# Minibinder edits against a Propionibacteriales shikimate kinase

The target is shikimate kinase from Propionibacteriales.

Target sequence: MGLVYLTGSSGVGKTTVGGELRRRGYLVYDVDGLARWFHNVSGVEVSMPAERDDAWFADYTYRLPVETVRRIAQEVGDGVGFVCGTVGNDGEIWELFDAVVSLSVDAGTLRRRLVGRAGAFGSSGDELERVLAWHARVDVDNAGYGAVLVDATGPVAEVADAVERIAVSC

Starting binder sequence: SEFERDLDLVLQSFARMSPERAFRKFQAYLEYWARRADDAEEVERMYAEGYRRFFDFMDRRDQ

In silico complex, binder last:
């Protein structure tokens, strides 16, 4: 039983799977509701200013605080809980979880989802192939850091079943 | 829009960042904007435009 980080590339279904796990009665925390903007060096938390430039985005990162993950771990206790999403400081928080699950979508399914979008990919197969390659690279990197890859192509209930099996066995 | 303006600024912040780190941070920012979108059509446009602009920027940066 433990605290699981449910992550993966954009668009793989992290929020949808997290919602199903919450419906099943698990504690589920969405990073977007918990992450904040911090200065990279001083660590000072800020609100995103109305006036901002490229220097601001170079100096500040959208991060999930280590202290927040520790608080969540205590709230979960000896039960099972999930933190879902992607943040700019994955490397700082990865080791705080009992397991990391990285959702992946097969290239064929991702291609179908992306080809159907208006205009943006319709004129360049190279652009689509680059997106697919980068999604695959994220999957490889996450696995290299010790994440369990879970195929998120199928029905959300089946994906949640797989994630749940991992979570209860840690 | 704020998305379109922020996109350009965020990309400039990647000027000296490794491609892997830039892509990971970019995905986090893209999800941040998508969560605040008004409807599903806007989300689709954000993902499509975001990836296109990211790869264009990274290509030009590396020349």
């Amino acid at each position: 039983m433990g605290l699981v980080y449910l992550t993966g590339s954009s668009g793989v279904g992290k929020t949808t799977v997290g919602g199903e796990l919450r419906r099943r009665g698990y504690l589920v925390y969405d990073v977007d509701g918990l992450a904040r903007w911090f200065h990279n060096v001083s660590g000072v938390e800020v609100s995103m200013p109305a006036e901002r430039d490229d220097a601001w985005f170079a100096d500040y990162t959208y991060r999930l605080p280590v202290e927040t993950v520790r608080r969540i771990a205590q709230e979960v206790g000896d039960g099972v809980g999930f933190v879902c999403g992607t943040v700019g400081n994955d490397g700082e928080i990865w080791e705080l979880f009992d397991a990391v699950v990285s959702l992946s979508v097969d290239a064929g399914t991702l291609r179908r989802r992306l080809v159907g979008r208006a205009g943006a990919f319709g004129s360049s197969g190279d652009e689509l192939e680059r997106v697919l390659a980068w999604h695959a690279r994220v999957d490889v990197d996450n696995a290299g850091y010790g994440a369990v890859l879970v195929d998120a192509t199928g029905p959300v209930a089946e994906v949640a079943d797989a994630v749940e099996r991992i979570a209860v066995s840690c | 829009s704020e998305f379109e303006r922020d996109l350009d600024l965020v990309l400039q912040s990647f000027a000296r960042m490794s491609p892997e780190r830039a892509f990971r941070k970019f995905q986090a920012y893209l999800e941040y904007w998508a969560r605040r979108a008004d409807d599903a059509e806007e989300v689709e446009r954000m993902y499509a435009e975001g990836y296109r602009r990211f790869f264009d920027f990274m290509d030009r940066r590396d020349q």

Every structure, and every gain, loss or lack of change in binding, is computed rather than measured.

1. Changing binder lysine 25 to arginine is predicted to be neutral. Lys25, on helix 2, hydrogen-bonds to target Thr61. Arginine keeps the positive charge but loses that bond and sits near the like charge of target Arg63. Only beneficial edits are kept, so the starting design remains the current lead.

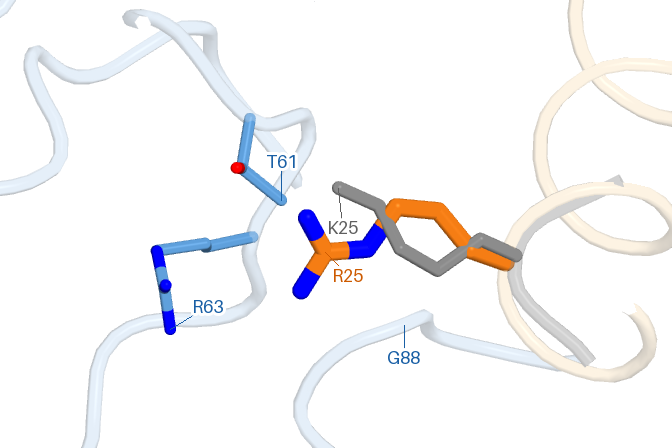
Lysine 25 to arginine, with the old side chain gray, the new one orange, and target Thr61, Arg63 and Gly88 blue. Dashes in these pictures mark polar contacts in a single prediction; the text goes by what most predictions agree on, which may be fewer bonds.

2. Glutamate 31 to arginine leaves the modelled interface about level. Binder Glu31 hydrogen-bonds to target Ser10 and forms a salt bridge with target Lys14. Arginine pairs instead with target Asp30 and Asp32, while binder Arg36 loses its own bridge to Asp32. This patch offers both charges, so gains and losses may cancel.

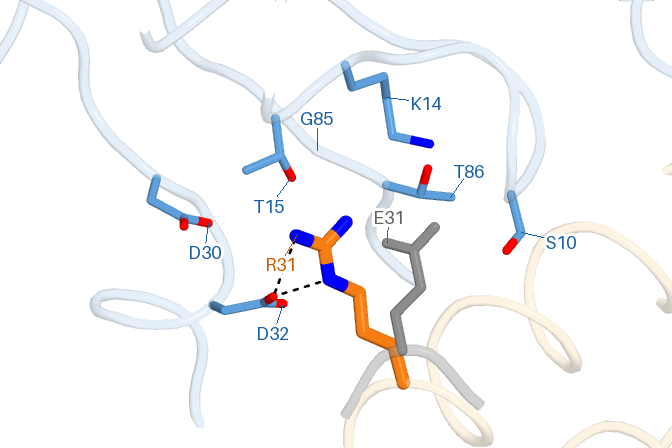
Glutamate 31 to arginine, among target Ser10, Lys14, Asp30 and Asp32.

3. For glutamate 2 to arginine, the predicted effect is negative. Glu2, at the start of binder helix 1, forms a salt bridge with target Arg52. The mutant cannot be placed reliably on the target, but replacing attraction with repulsion is a plausible cause.

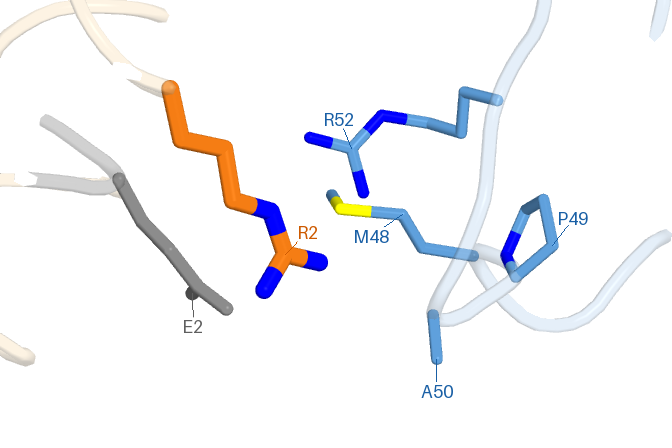
Glutamate 2 to arginine, beside target Met48 and Arg52.

4. Leucine 9 to arginine is predicted to be deleterious. On binder helix 1, Leu9 rests against target Asp53, Asp54 and Phe57. The arginine's position is uncertain. Although the aspartates look inviting for a positive charge, nonpolar contact with the ring may matter more.

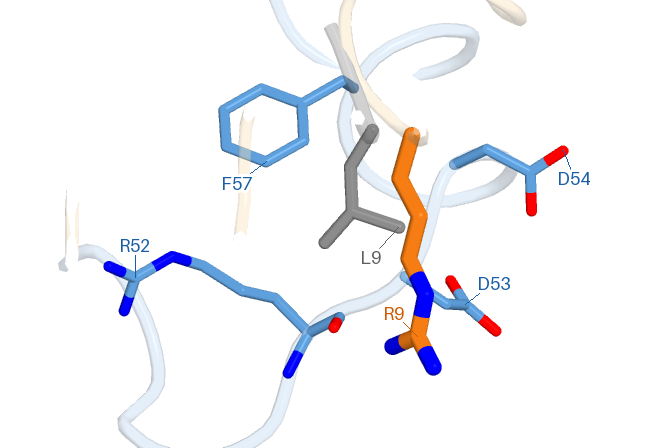
Leucine 9 to arginine, overlaid on the current lead's pose, with target Asp53, Asp54 and Phe57.

5. With aspartate 6 to tryptophan and phenylalanine 55 to glutamate, the modelled interface deteriorates. Binder Asp6 pairs with target Arg52 and touches target Phe57, while Phe55, on binder helix 3, covers target Arg130, Val131 and Trp134. No dependable complex emerges. Losing either the charge pair or the aromatic packing could be responsible.

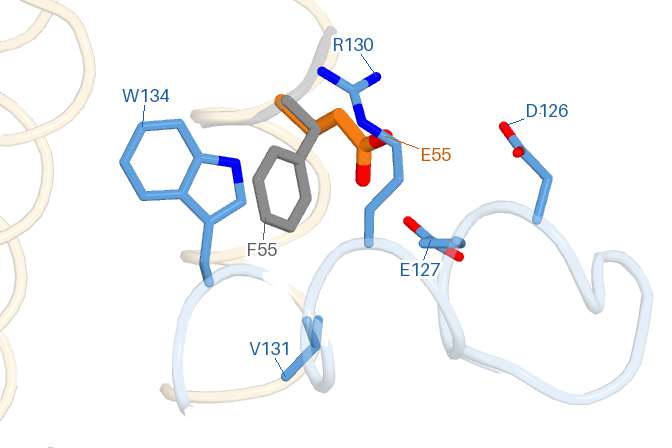
Phenylalanine 55 to glutamate, overlaid on the current lead's pose, with target Arg130, Val131 and Trp134.

6. Arginine 36 to leucine is predicted to be neutral. Binder Arg36 forms a salt bridge with target Asp32, whereas leucine finds no consistent partner. The bridge appears dispensable, perhaps because binder Arg35 still engages the same acidic patch.

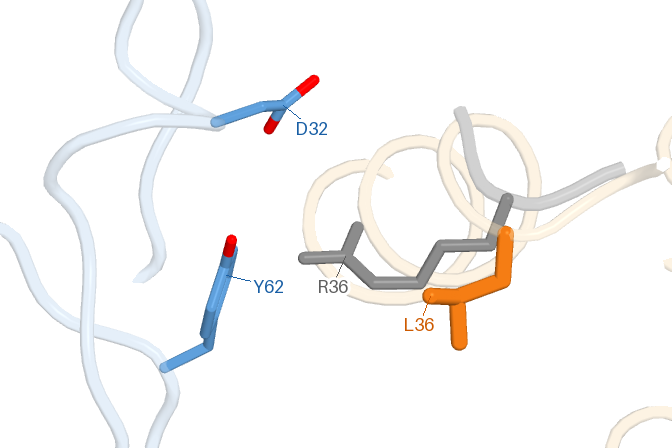
Arginine 36 to leucine, near target Asp32 and Tyr62.

7. Glutamate 20 to arginine with tyrosine 29 to serine has a neutral predicted effect. Binder Glu20 only grazes target Arg137 and Asp141, whereas arginine pairs with Asp141 and hydrogen-bonds to target Tyr145. The small serine gives up the tyrosine's packing against target Trp37. One edit may offset the other, though neither is tested alone.

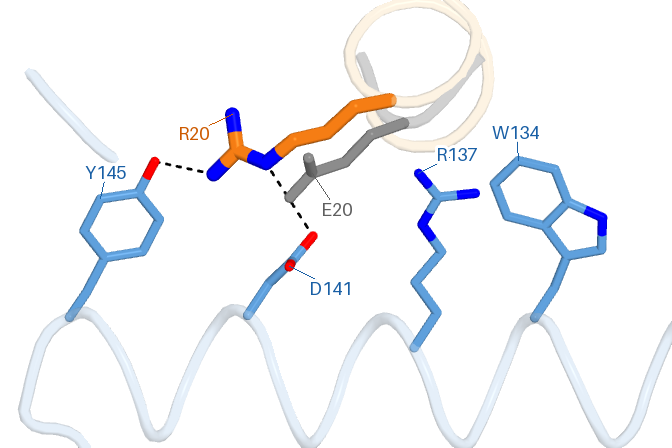
Glutamate 20 to arginine, with target Arg137, Asp141 and Tyr145.

8. Aspartate 6 to valine with tyrosine 29 to tryptophan is predicted to be deleterious. Valine cannot keep the salt bridge to target Arg52, and tryptophan enlarges the ring facing target Trp37. The new contacts are uncertain. Both mutants lacking binder Asp6 fare worse, which hints that it matters, but each carries a second edit.

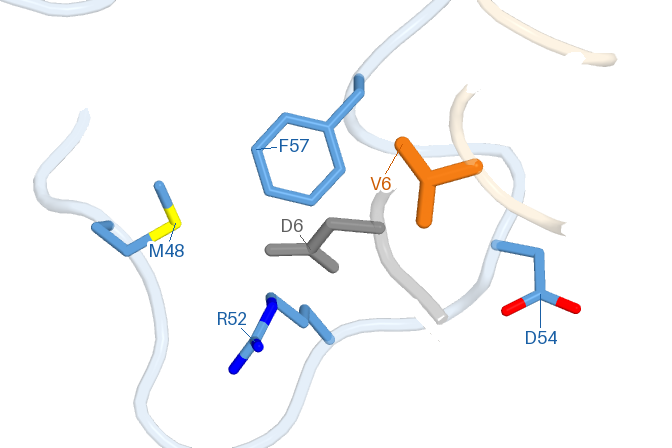
Aspartate 6 to valine, beside target Arg52 and Phe57.

9. After leucine 9 to histidine and glutamate 31 to lysine, the modelled interface deteriorates sharply. Histidine makes the side chain facing target Phe57 more polar, and lysine reverses the charge facing target Lys14. The mutant has no reliable placement. The earlier tolerance of arginine at binder position 31 casts suspicion on the histidine, without isolating it.

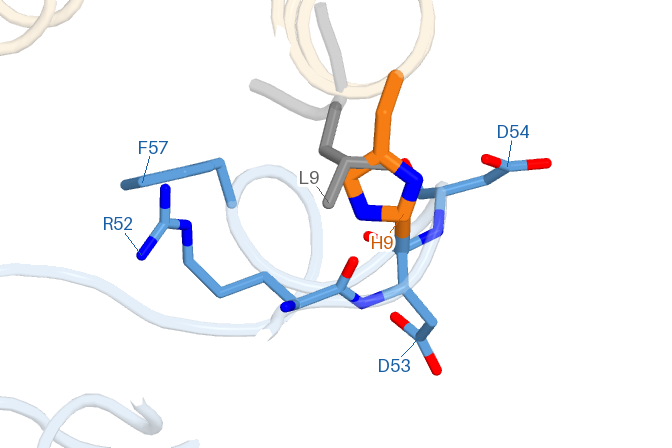
Leucine 9 to histidine, with target Asp53, Asp54 and Phe57.

10. Alanine 28 to lysine with phenylalanine 55 to arginine has a strongly negative predicted effect. Binder Ala28 sits against target Val87, and binder Phe55 against target Arg130, Val131 and Trp134. The mutant's arrangement is unresolved, but lysine could crowd the first site and arginine could repel Arg130 at the second.

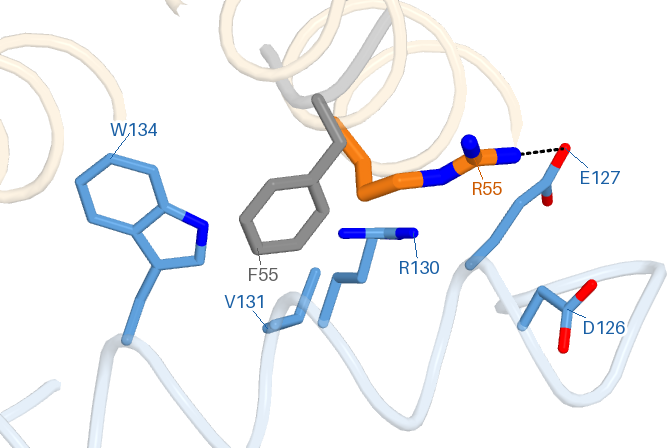
Phenylalanine 55 to arginine, facing target Arg130, Val131 and Trp134.

11. Arginine 24 to proline with glutamate 31 to arginine is predicted to be strongly deleterious. Binder Arg24 hydrogen-bonds to target Asn142, and the mutant yields no trustworthy contacts. Because the position 31 edit is neutral alone, proline is the likelier cause. It lacks a backbone amide hydrogen and may distort helix 2.

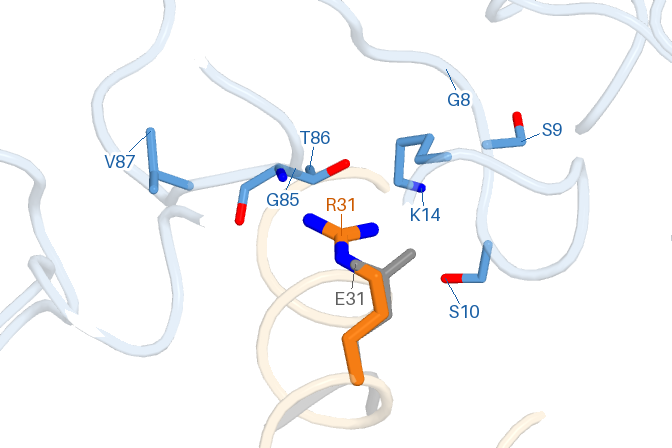
Glutamate 31 to arginine, overlaid on the current lead's pose, with target Ser10 and Lys14.

12. Arginine 24 to leucine with glutamate 44 to histidine is predicted to be neutral. Leucine trades the hydrogen bond to target Asn142 for packing against target Thr86 and Val138. Histidine bonds to the backbone of target Arg117, a residue the glutamate only brushes, while binder helix 1 loses some packing. Position 24 appears able to do without arginine when the replacement suits a helix.

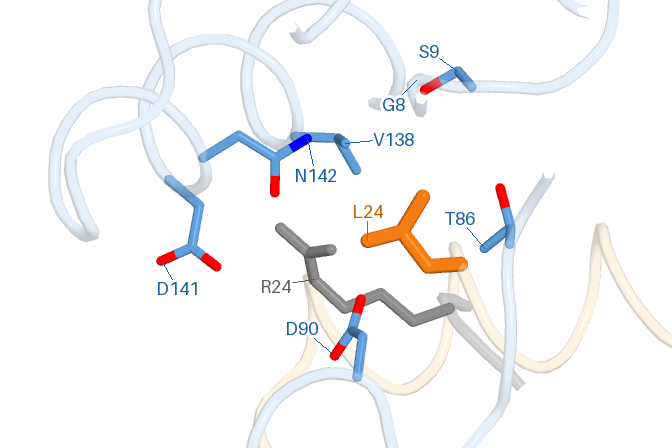
Arginine 24 to leucine, among target Thr86, Val138 and Asn142.

13. With glutamate 20 to aspartate and tyrosine 29 to glutamate, the modelled interface improves. The shorter binder Asp20 forms a salt bridge with target Arg137, despite the nearby like charge of target Asp141. Binder Glu29 still lies against target Trp37, and binder Lys25 gains hydrogen bonds to the backbone of target Phe57 and Tyr60. Neither edit can be credited alone, and both pass into the current lead.

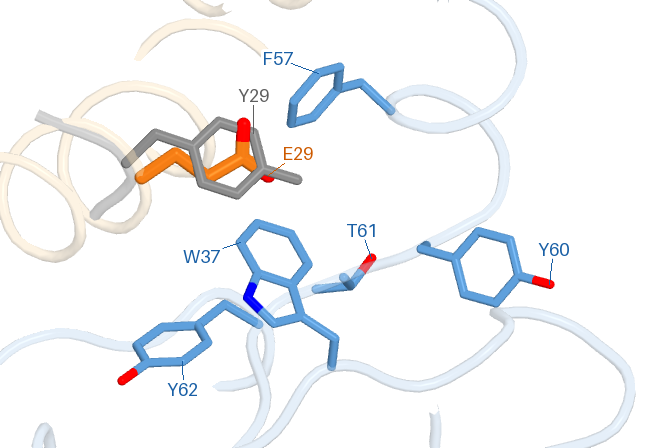
Tyrosine 29 to glutamate, with target Trp37, Phe57, Tyr60 and Tyr62.

14. Serine 13 to phenylalanine is predicted to be strongly deleterious. Ser13, on binder helix 1, fits against target Phe57 and Ala58. The mutant cannot be positioned with confidence, possibly because the two helices approach too closely to admit a large ring.

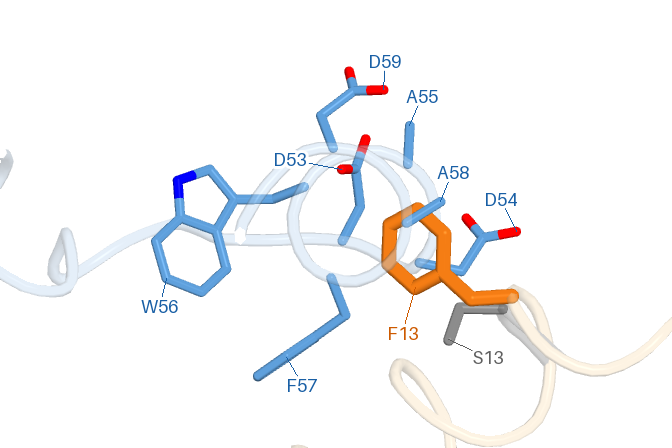
Serine 13 to phenylalanine, overlaid on the current lead's pose, with target Phe57 and Ala58.

15. For glutamate 31 to phenylalanine, the predicted effect is negative. The salt bridge to target Lys14 gives way to packing against target Asp32 and Gly85, and binder Arg35 loses its hydrogen bond to target Thr15. Since arginine alone is tolerated here, this polar site seems to prefer a side chain that can form a salt bridge.

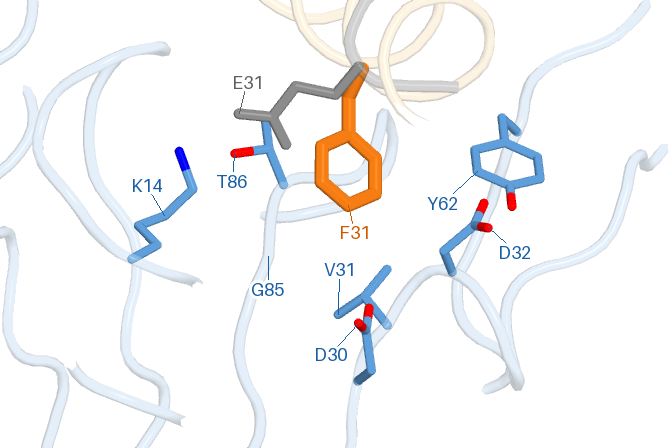
Glutamate 31 to phenylalanine, among target Lys14, Asp32 and Gly85.

16. On changing alanine 28 to arginine, the modelled interface deteriorates sharply. The binder's methyl group nestles against target Thr86 and Val87, and no reliable arrangement is found for arginine. Together with mutant 10, this suggests that the loop cannot accommodate a long, positive side chain.

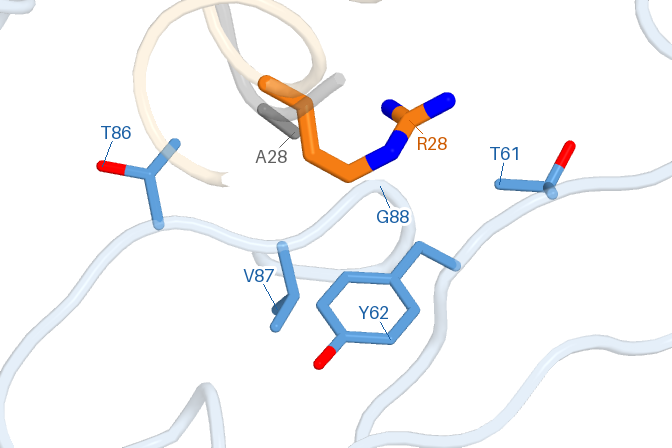
Alanine 28 to arginine, beside target Thr86 and Val87.

17. Leucine 9 to isoleucine with tyrosine 32 to tryptophan has a strongly negative predicted effect. Binder Leu9 touches target Arg52, Asp53, Asp54 and Phe57, while binder Tyr32 lies among target Trp37, Met48 and Tyr62. The new contacts are unresolved. Both edits look conservative, but branching near the backbone or a larger ring could spoil a close fit.

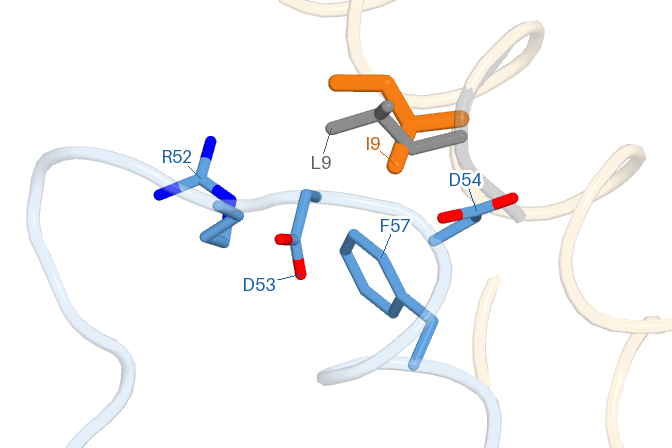
Leucine 9 to isoleucine, with target Arg52, Asp53, Asp54 and Phe57.

18. Valine 10 to leucine is predicted to be beneficial. Both side chains contact target Phe57 from helix 1, and the longer leucine may cover the ring better while also favoring the helix. Elsewhere, binder Lys25 regains its hydrogen bond to target Thr61, and binder Glu29 bonds to the backbone of target Tyr62. The edit joins the current lead.

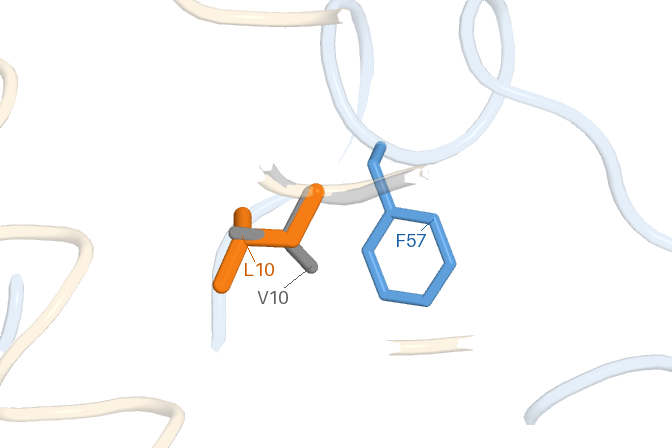
Valine 10 to leucine, beside target Phe57.

19. With tyrosine 51 to methionine, the modelled interface improves greatly. Tyr51, on binder helix 3, contacts target Phe121 and Val131 and hydrogen-bonds to target His135. Methionine settles among target Ser10, Val131, Trp134 and His135, and binder Phe26 now reaches Trp134 too. A slimmer, flexible side chain may let these surfaces fit together better, outweighing the lost bond. The edit is kept.

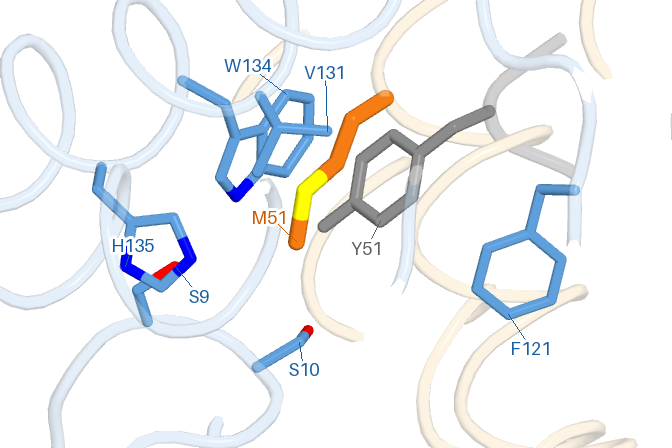
Tyrosine 51 to methionine, among target Ser10, Phe121, Val131, Trp134 and His135.

Mutant 19 is the best design overall. It carries Leu10, Asp20, Glu29 and Met51, and its confidently modelled interface is greatly improved over the start.

Final binder sequence: SEFERDLDLLLQSFARMSPDRAFRKFQAELEYWARRADDAEEVERMYAEGMRRFFDFMDRRDQ

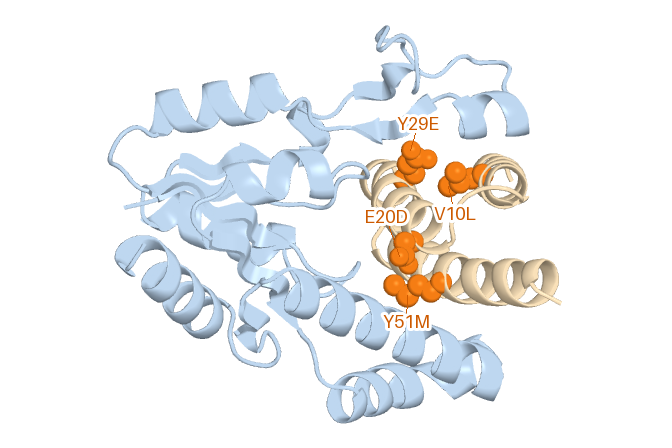
The final complex, with the target pale blue, the binder pale orange and the side chains that differ from the start as orange spheres.

The predictions favor a binder that packs around two target aromatics, Phe57 and Trp134. Binder Leu9, Leu10 and a small Ser13 serve the first, and binder Phe23, Phe26, Met51, Phe54 and Phe55 surround the second, where methionine brings the largest predicted gain. On helix 2, they favor keeping Ala28 small against target Thr86 and Val87 and, less certainly, keeping Tyr32 beside target Trp37.

Around this packing, the predictions favor complementary charges: acids at binder position 2, and probably 6, for target Arg52, and a salt-bridging residue at position 31. Binder Asp20 and Glu29, facing target Arg137 and Trp37, are supported only as a pair. Binder positions 24, 25 and 36 allow some variation.

The edits to avoid are arginine at binder positions 2, 9 or 28 and phenylalanine at 13 or 31. Proline in helix 2, other replacements for Leu9 and a charge at position 55 also look unfavorable, although that evidence comes only from double mutants.